# Nanobody mutations against a Rhodospirillales STAS domain-containing protein

The target is a STAS domain-containing protein from Rhodospirillales.

Target sequence: MQAAERTYPVDVPGVGHFVFRKRLIRDQIRIQAEAVRITGGPTDDPDLKDISLAMATLIVLIKEAPAGWNVEYLDPLDRDVSAELWKVFGALRVAEDRFRGGA

Starting nanobody, numbered sequentially: QVQLVESGGGSVQAGGSLRLSCAASGNIDGILAMGWFRQAPGKEREGVAALGTIFDRTYYADSVKGRFTVSLDNAKNTVYLQMNSLKPEDTALYYCAASEDYYQGEVLRPENYDYWGQGTQVTVSA

This is the structural model for those sequences.
């Protein structure tokens, strides 16, 4: 039986409570595949690359999210909803840095 | 909550270079965008160069592309603006700004920024 999956909770101001999985090498492979799936193939558009990678990361690493919150159903035409994606992704990046950087 | 301190302004002849710095302090973990804005006499404040802090993705006004470079030093929490091939029309008061929100495709709009520095003067003589 493998060791229990490591997770950590993150409160995202203005959005809610999340639980993220600890990123492993296999997760990075899954994230890359998911990003390509989201764009329908490789792309040179830097904005599309950034948003697809952010979405893919959240799809793979979120274990728990606030009720009704789902990155795949965010309305791209609502700028406040789209900004919420970046706020959640930013909070994940801050949390990952704390566990890796020892701060 | 977030304080921004610009430095590096001054006077230079056309064709010269300057490097602006913006040191960020306070509760900066939530900052998702940082950028440089400028205001010349009699004109509205305009976006010059900005970046998203997550991916270090950079954005430039058309008037400065190829001449200016924005960058972020995460270890120092400092944003830089390297300004090369300066022209008299680059003369302005330059401001550093930061936002807790990232509006992809709209990072050069001043109204999207929450925190502002006091500004540093850049004067380019013919």
């Amino acid at each position: 039986m493998q060791a229990a999956e490591r997770t950590y909770p993150v409160d995202v101001p203005g959005v809610g409570h999340f639980v993220f999985r600890k990123r492993l090498i296999r997760d990075q492979i899954r994230i890359q595949a998911e990003a390509v799936r989201i764009t329908g193939g490789p792309t040179d558009d830097p904005d599309l690359k950034d948003i697809s990678l952010a979405m893919a990361t959240l799809i793979v690493l979120i274990k728990e999210a606030p009720a009704g919150w789902n990155v795949e159903y965010l309305d791209p035409l609502d700028r406040d909803v789209s900004a919420e994606l970046w706020k959640v992704f930013g909070a994940l990046r801050v949390a990952e840095d704390r566990f890796r950087g020892g701060a | 909550q977030v304080q921004l301190v610009e430095s590096g302004g001054g006077s230079v002849q056309a064709g010269g270079s300057l490097r602006l710095s913006c040191a960020a302090s306070g509760n900066i973990d939530g900052i998702l965008a940082m950028g440089w804005f400028r205001q010349a006499p009699g004109k509205e404040r305009e976006g010059v160069a900005a970046l998203g802090t997550i991916f270090d993705r950079t954005y430039y006004a058309d008037s400065v592309k190829g001449r200016f470079t924005v960058s972020l030093d995460n270890a120092k929490n400092t944003v830089y603006l390297q300004m090369n091939s300066l022209k008299p029309e680059d003369t302005a008061l330059y401001y550093c700004a930061a936002s807790e929100d990232y509006y992809q495709g709209e990072v050069l709009r001043p109204e999207n920024y929450d925190y502002w520095g006091q500004g540093t003067q850049v004067t380019v003589s013919a």

All structures and outcomes here come from a model's predictions, and none has been measured experimentally.

## CDR2 and CDR3 against the target helices

The first design is I54F+Q104P. The binder's Ile54, in CDR2, rests on target Phe89 and Gly90, while Gln104, in CDR3, lies against target Asp47 and hydrogen-bonds to its backbone. The calculation strongly disfavors the pair and finds no reliable binding mode. Proline cannot donate a hydrogen bond, and phenylalanine may be too bulky. The starting nanobody remains the parent sequence, which changes only when a design outranks it.

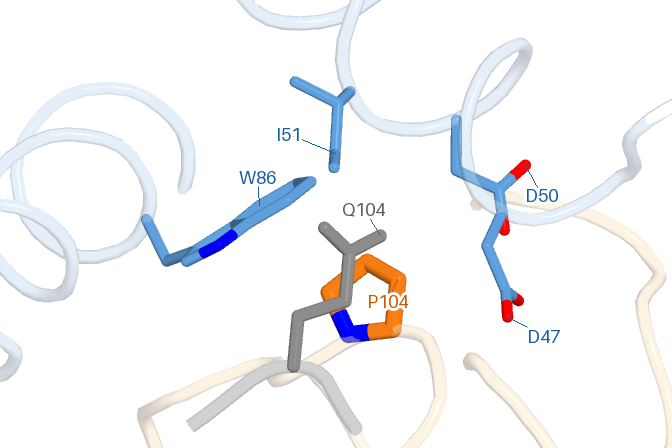
Q104P near target Asp47, Asp50, Ile51 and Trp86, with the old side chain gray, the new one orange and target residues blue. Each close-up shows one of several predicted models, with close polar atoms joined by dashes; some don't hold up in repeat predictions, and the text doesn't count them.

Y59W+Y103V replaces a CDR2 tyrosine that hydrogen-bonds to target Asp47 and a CDR3 tyrosine that covers target Arg79 and Ala83. By the model, this design is far less likely to bind, and its placement is uncertain. Tryptophan lacks the hydroxyl and valine lacks the ring's reach, so either could be responsible.

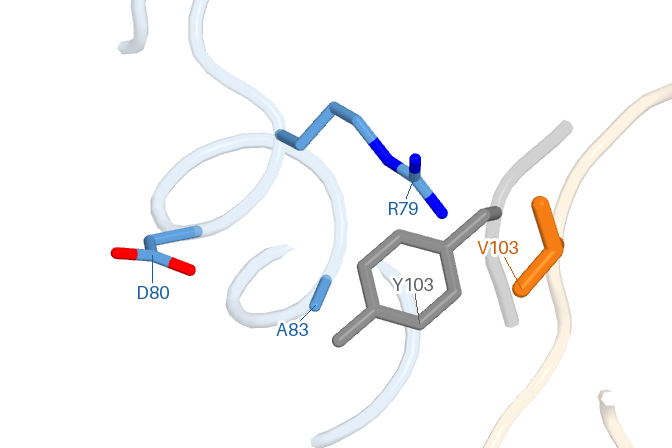
Y103V beside target Arg79, Asp80 and Ala83.

Y59W+N112L again alters the tyrosine at target Asp47, along with CDR3's Asn112, which hydrogen-bonds to target Arg79. Predicted affinity decreases. Neither new residue keeps a steady contact. Binder Ile54 and Gln104 gain contact with target Trp86, and binder Arg57 pairs with Asp47, but this apparently cannot make up for the lost hydrogen bonds.

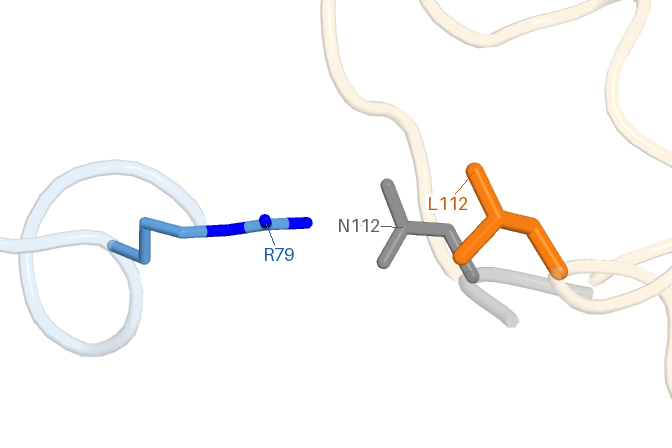
N112L beside target Arg79.

I54L+D101R changes the isoleucine on target Phe89 and Gly90 and reverses the charge of CDR3's Asp101, which forms a salt bridge with target Lys87. The design ranks about level with the parent sequence and is not kept. Leu54 retains the packing and makes a backbone hydrogen bond to target Arg93, binder Gln104 reaches target Trp86, and Arg101 finds no lasting partner. The Lys87 bridge may be dispensable, or the gains may mask its loss.

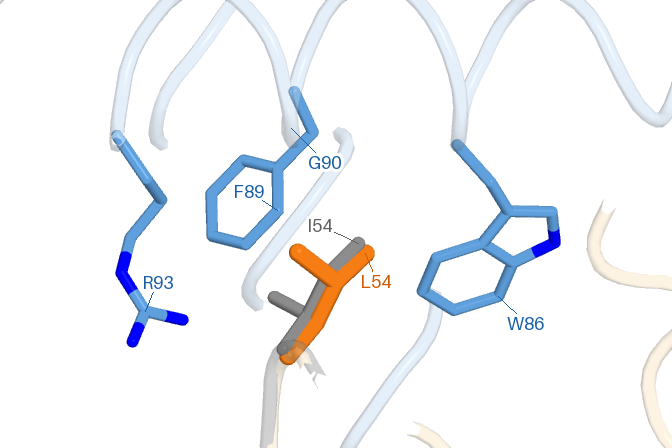
I54L among target Trp86, Phe89, Gly90 and Arg93.

## Around the target's Trp86, Asp50 and Arg79

In L32P+R57S, the CDR1 leucine being replaced sits against target Trp86 and Lys87, and the CDR2 arginine touches target Pro46 and forms a salt bridge with Asp50. The pair is predicted to destabilize the complex greatly, leaving no dependable pose. Proline may distort CDR1 and uncover Trp86, although serine's share of the loss is unknown.

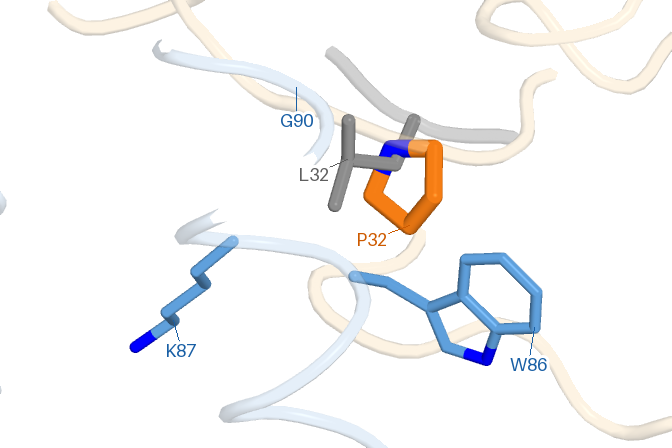
L32P near target Trp86, Lys87 and Gly90.

Y102W+Y103H swaps neighboring CDR3 rings, the first lying on target Trp86 and the second on Arg79 and Ala83. It ranks far lower, and the model cannot place it confidently. Aromatic character alone seems insufficient, perhaps because tryptophan is larger than tyrosine and histidine is smaller and more polar.

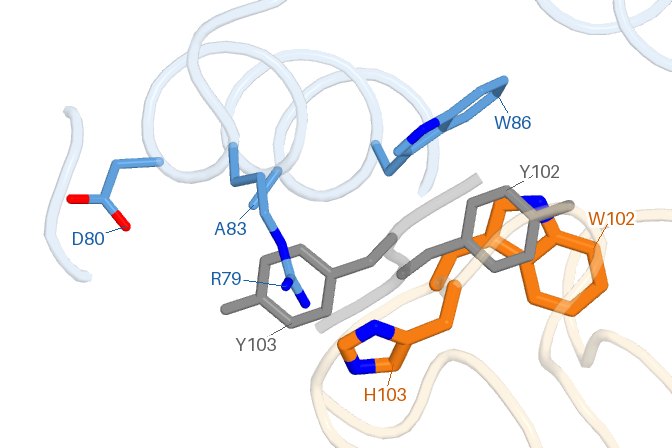
Y102W and Y103H with target Arg79, Asp80, Ala83 and Trp86.

R57T+D101A removes the binder side chains that form salt bridges with target Asp50 and Lys87. Predicted affinity increases, and this becomes the parent sequence. Thr57 hydrogen-bonds to Asp50, while Ala101 has no steady contact. Binder Ile54 and Gln104 now touch target Trp86, and binder Tyr59 packs against Asp47. Exposed salt bridges often contribute little because water competes for the charges, so closer packing may outweigh them here.

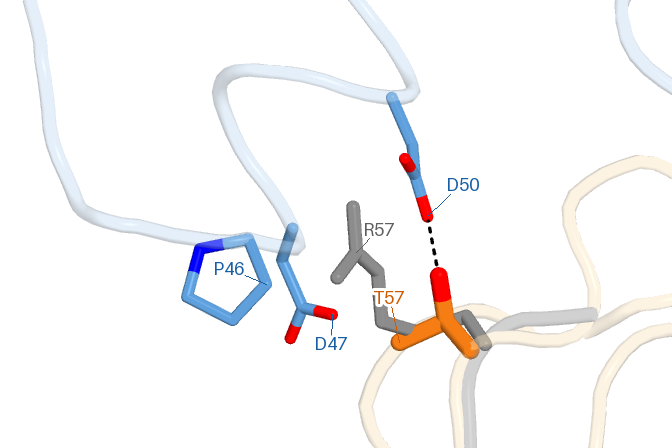
R57T near target Pro46, Asp47 and Asp50.

M34L+N112D combines a change at CDR1's Met34, which has no stable target contact, with one at the asparagine hydrogen-bonded to target Arg79. The calculation favors this design, and both mutations enter the parent sequence. Asp112 forms a salt bridge with Arg79, while Leu34 makes no steady contact. Adding a complementary charge at the same side-chain length is a plausible explanation, though leucine could help from within the fold.

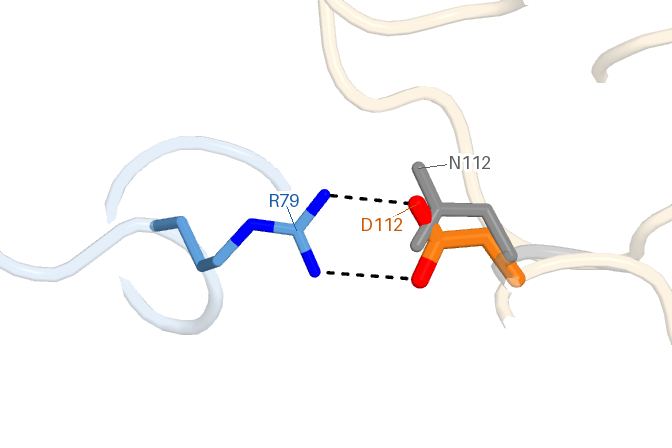
N112D beside target Arg79.

Q104R+G105F enlarges adjacent CDR3 residues. Gln104 hydrogen-bonds to the target's Asp47 backbone and lies against Asp47 and Trp86, while Gly105 only grazes Asp47. The model finds binding much less likely. Arg104 forms salt bridges with target Asp47 and Asp50, Phe105 leans on Asp47, and binder Leu32 touches target Lys87. However, the hydrogen bonds from binder Thr57 and Tyr59 disappear, suggesting that the larger residues displace CDR2 from those aspartates.

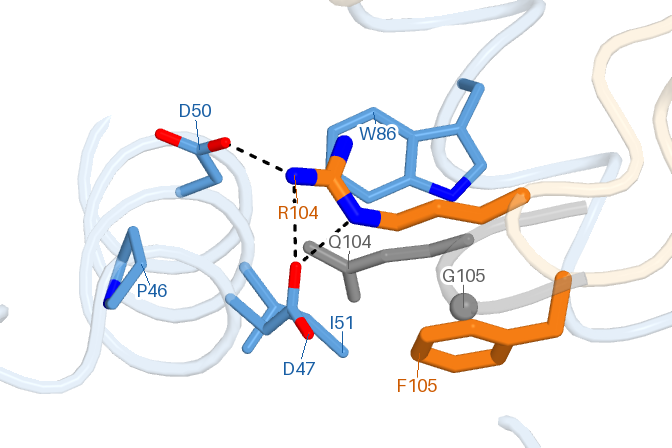
Q104R and G105F with target Pro46, Asp47, Asp50, Ile51 and Trp86.

R109E+D112E alters CDR3's Arg109, whose positive charge lies close to target Arg79, and lengthens the aspartate paired with that same residue. Predicted affinity falls sharply. Glu112 keeps the salt bridge and Glu109 has no steady contact, while binder Gln104 gains a hydrogen bond to target Trp86 and binder Glu106 packs against Arg79. These contacts do not explain the drop.

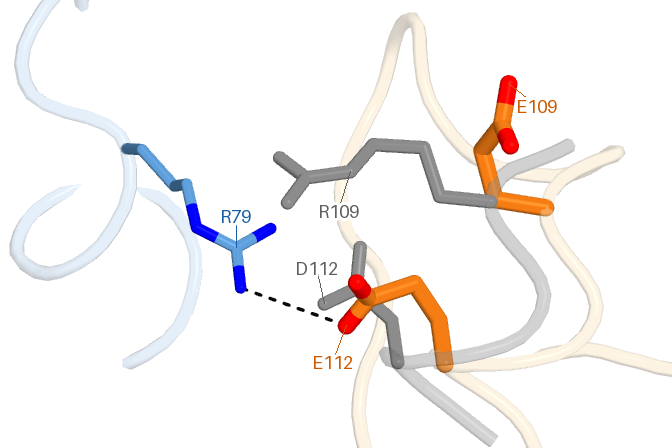
R109E and D112E near target Arg79.

## The binder's Gln104 and the CDR2 hydrophobic patch

Q104Y+R109E puts a ring in place of the glutamine between target Asp47 and Trp86 and reverses the charge near target Arg79. The design is strongly disfavored, with no convincing pose. Tyrosine may not reproduce glutamine's backbone hydrogen bond, but R109E has now appeared in two poor designs and is also suspect.

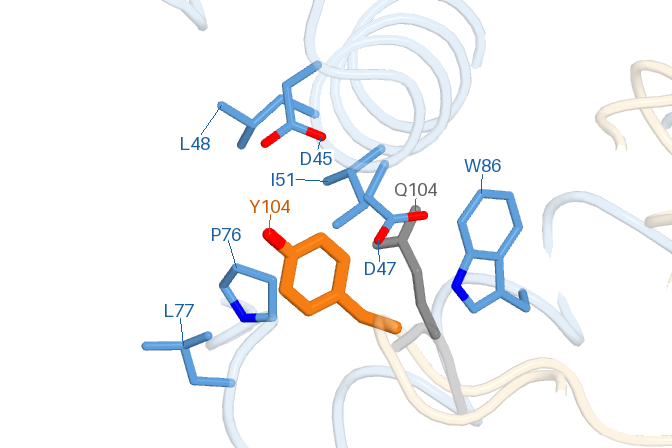
Q104Y near target Asp47, Ile51, Leu77 and Trp86.

F55I+E106M changes CDR2's Phe55, which nestles among target Asp50, Leu53, Trp86 and Phe89, and CDR3's Glu106, which forms a salt bridge with target Arg79. A large destabilization is predicted, and no reliable complex emerges. Isoleucine probably underfills the ring's site, and methionine cannot supply the lost charge.

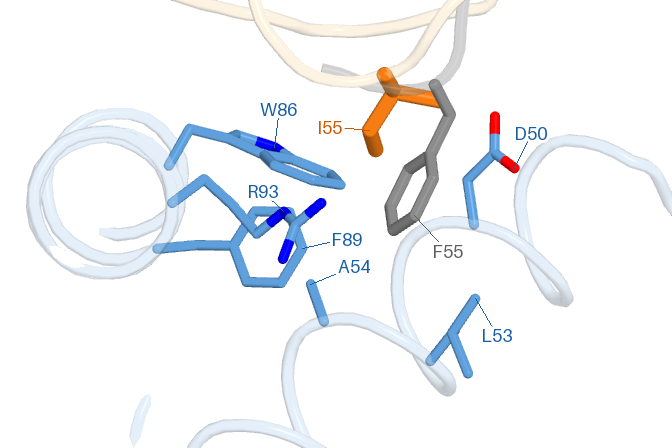
F55I among target Asp50, Leu53, Trp86 and Phe89.

Q104G+R109D deletes the side chain touching target Asp47 and Trp86 and replaces the arginine near target Arg79 with an acid. This ranks far below the parent sequence, without a trustworthy pose. Glycine gives up the side-chain contacts and may loosen CDR3, whose existing acids could also repel Asp109.

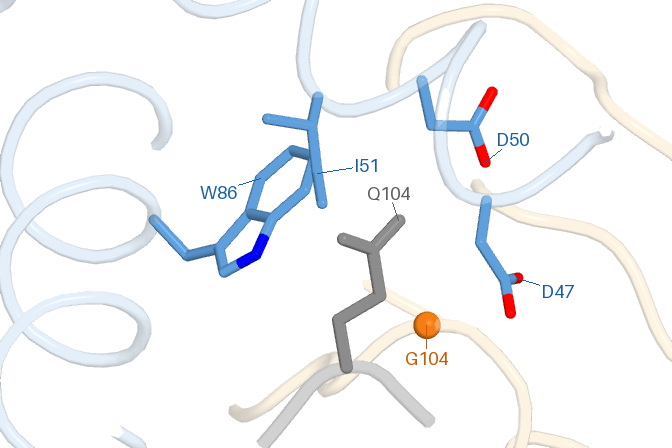
Q104G near target Asp47, Asp50, Ile51 and Trp86.

I54L+D56G lies entirely in CDR2. Ile54 now touches target Trp86, Phe89 and Gly90 and makes a backbone hydrogen bond to Arg93, whereas binder Asp56 has no steady contact. The pair is predicted to stabilize the complex and is carried into the parent sequence. Leu54 keeps those contacts except Trp86, and Gly56 adds none, so the contacts do not account for the gain. Glycine might ease the loop's turn or remove a charge unwelcome near the target's acids, but neither mutation is tested alone.

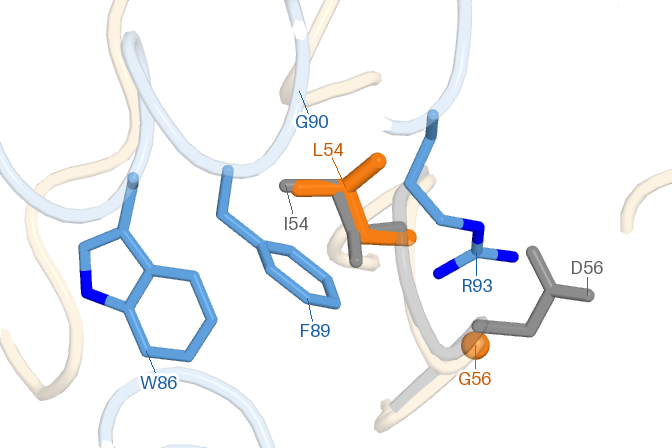
I54L and D56G with target Trp86, Phe89, Gly90 and Arg93.

Q104L+R109Y replaces the glutamine at target Asp47 and Trp86 and the arginine near target Arg79 with more hydrophobic residues. Predicted affinity decreases greatly. Leu104 touches target Asp47, Ile51 and Trp86 but loses the backbone hydrogen bond, and Tyr109 makes no lasting contact. Extra packing seems a poor substitute for that bond, though tyrosine may contribute to the loss.

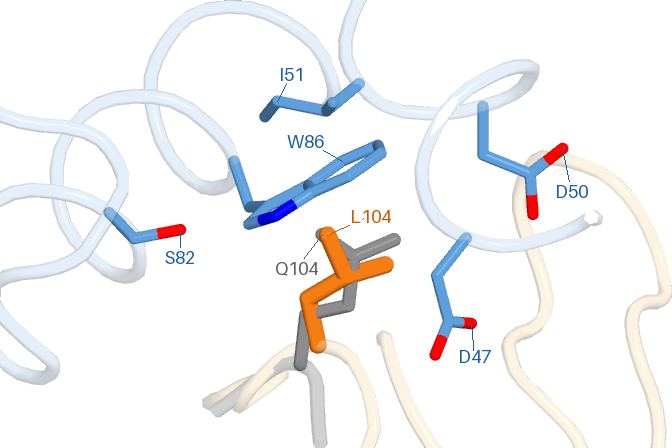
Q104L among target Asp47, Asp50, Ile51 and Trp86.

Q104R+D112N exchanges the same glutamine and neutralizes the aspartate paired with target Arg79. By the model, it is far less likely to bind. Arg104 forms a salt bridge with target Asp47 and touches Ile51 and Trp86, while Asn112 hydrogen-bonds to Arg79. Binder Leu32 and Leu54 gain some packing, but binder Tyr59 loses Asp47, as in the earlier Q104R design. Arginine probably competes with that tyrosine, and the lost charge at position 112 may add to the cost.

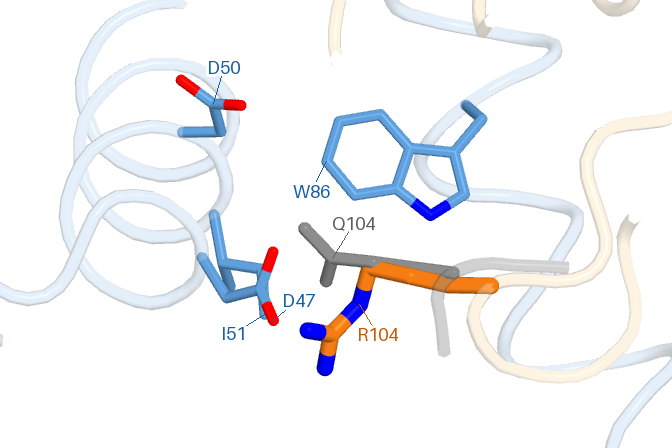
Q104R among target Asp47, Asp50, Ile51 and Trp86.

## The flanking contacts and aromatic residues

T57R+R109I restores arginine where threonine hydrogen-bonds to target Asp50 and removes the positive charge near target Arg79. Predicted affinity is essentially unchanged, so the parent sequence stays. Arg57 regains target Pro46 and the Asp50 salt bridge, Ile109 just brushes Arg79, and binder Leu32 touches target Lys87. Both positions may tolerate these alternatives, or their effects may cancel.

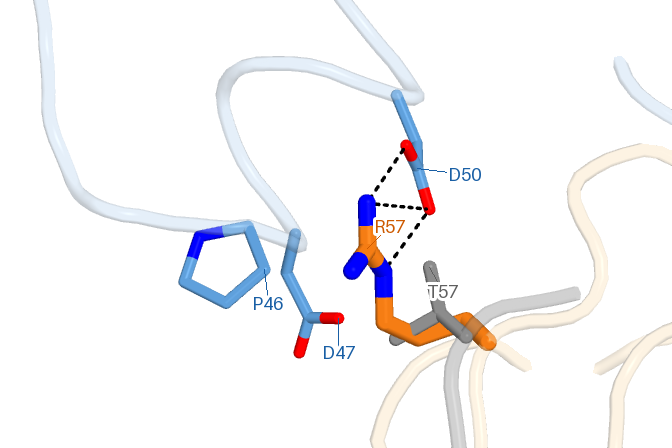
T57R near target Pro46, Asp47 and Asp50.

D29N+Y102T changes CDR1's Asp29, by now only lightly touching target Val94 and Arg98, and the CDR3 tyrosine on target Trp86. The calculation heavily disfavors it and settles on no confident arrangement. Losing the ring is the likelier cause, although Asp29's attraction to Arg98 could also matter.

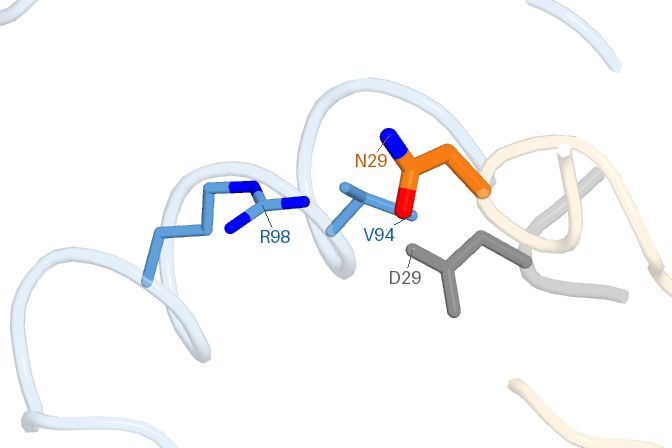
D29N near target Val94 and Arg98.

F55I+Y103N removes the ring set among target Asp50, Leu53, Trp86 and Phe89 and the ring over target Arg79 and Ala83. It ranks much lower and cannot be placed reliably. Both replacements are smaller and probably leave these surfaces poorly covered.

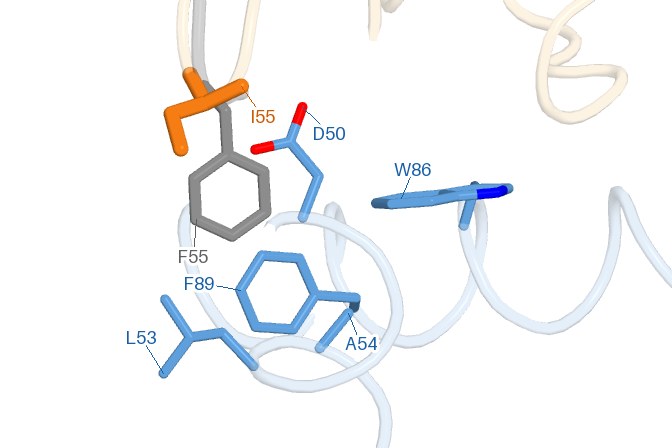
F55I laid onto the earlier design's pose, with target Asp50, Leu53, Trp86 and Phe89.

## The interface as a whole

The best design carries M34L+I54L+D56G+R57T+D101A+N112D. It ranks far above the starting nanobody, and its predicted interface is confident.

Final sequence: QVQLVESGGGSVQAGGSLRLSCAASGNIDGILALGWFRQAPGKEREGVAALGTLFGTTYYADSVKGRFTVSLDNAKNTVYLQMNSLKPEDTALYYCAASEAYYQGEVLRPEDYDYWGQGTQVTVSA

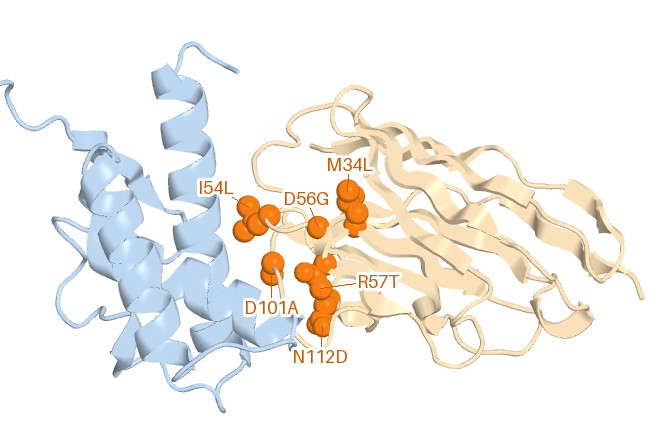
The final complex, with the target pale blue, the binder pale orange and side chains that differ from the start as orange spheres.

Because mutations come in pairs, preferences at single positions remain inferences. The predictions favor hydrophobic cover around the target's Trp86 and Phe89, supplied by the binder's Leu32, Phe55, Tyr102 and an aliphatic residue at position 54. They also favor binder Tyr103 over target Arg79 and Ala83, with acidic Glu106 and Asp112 pairing with Arg79.

At target Asp47, the model prefers neutral hydrogen-bond donors, the binder's Tyr59 and Gln104, and every design replacing either ranks lower. Target Asp50 accepts threonine or arginine at binder position 57, while a salt bridge to target Lys87 appears unnecessary.

The predictions argue against changing the binder's contacting aromatic rings, introducing proline at positions 32 or 104, or placing an acid at position 109. They also disfavor designs that gain salt bridges or packing at the expense of the hydrogen bonds to target Asp47.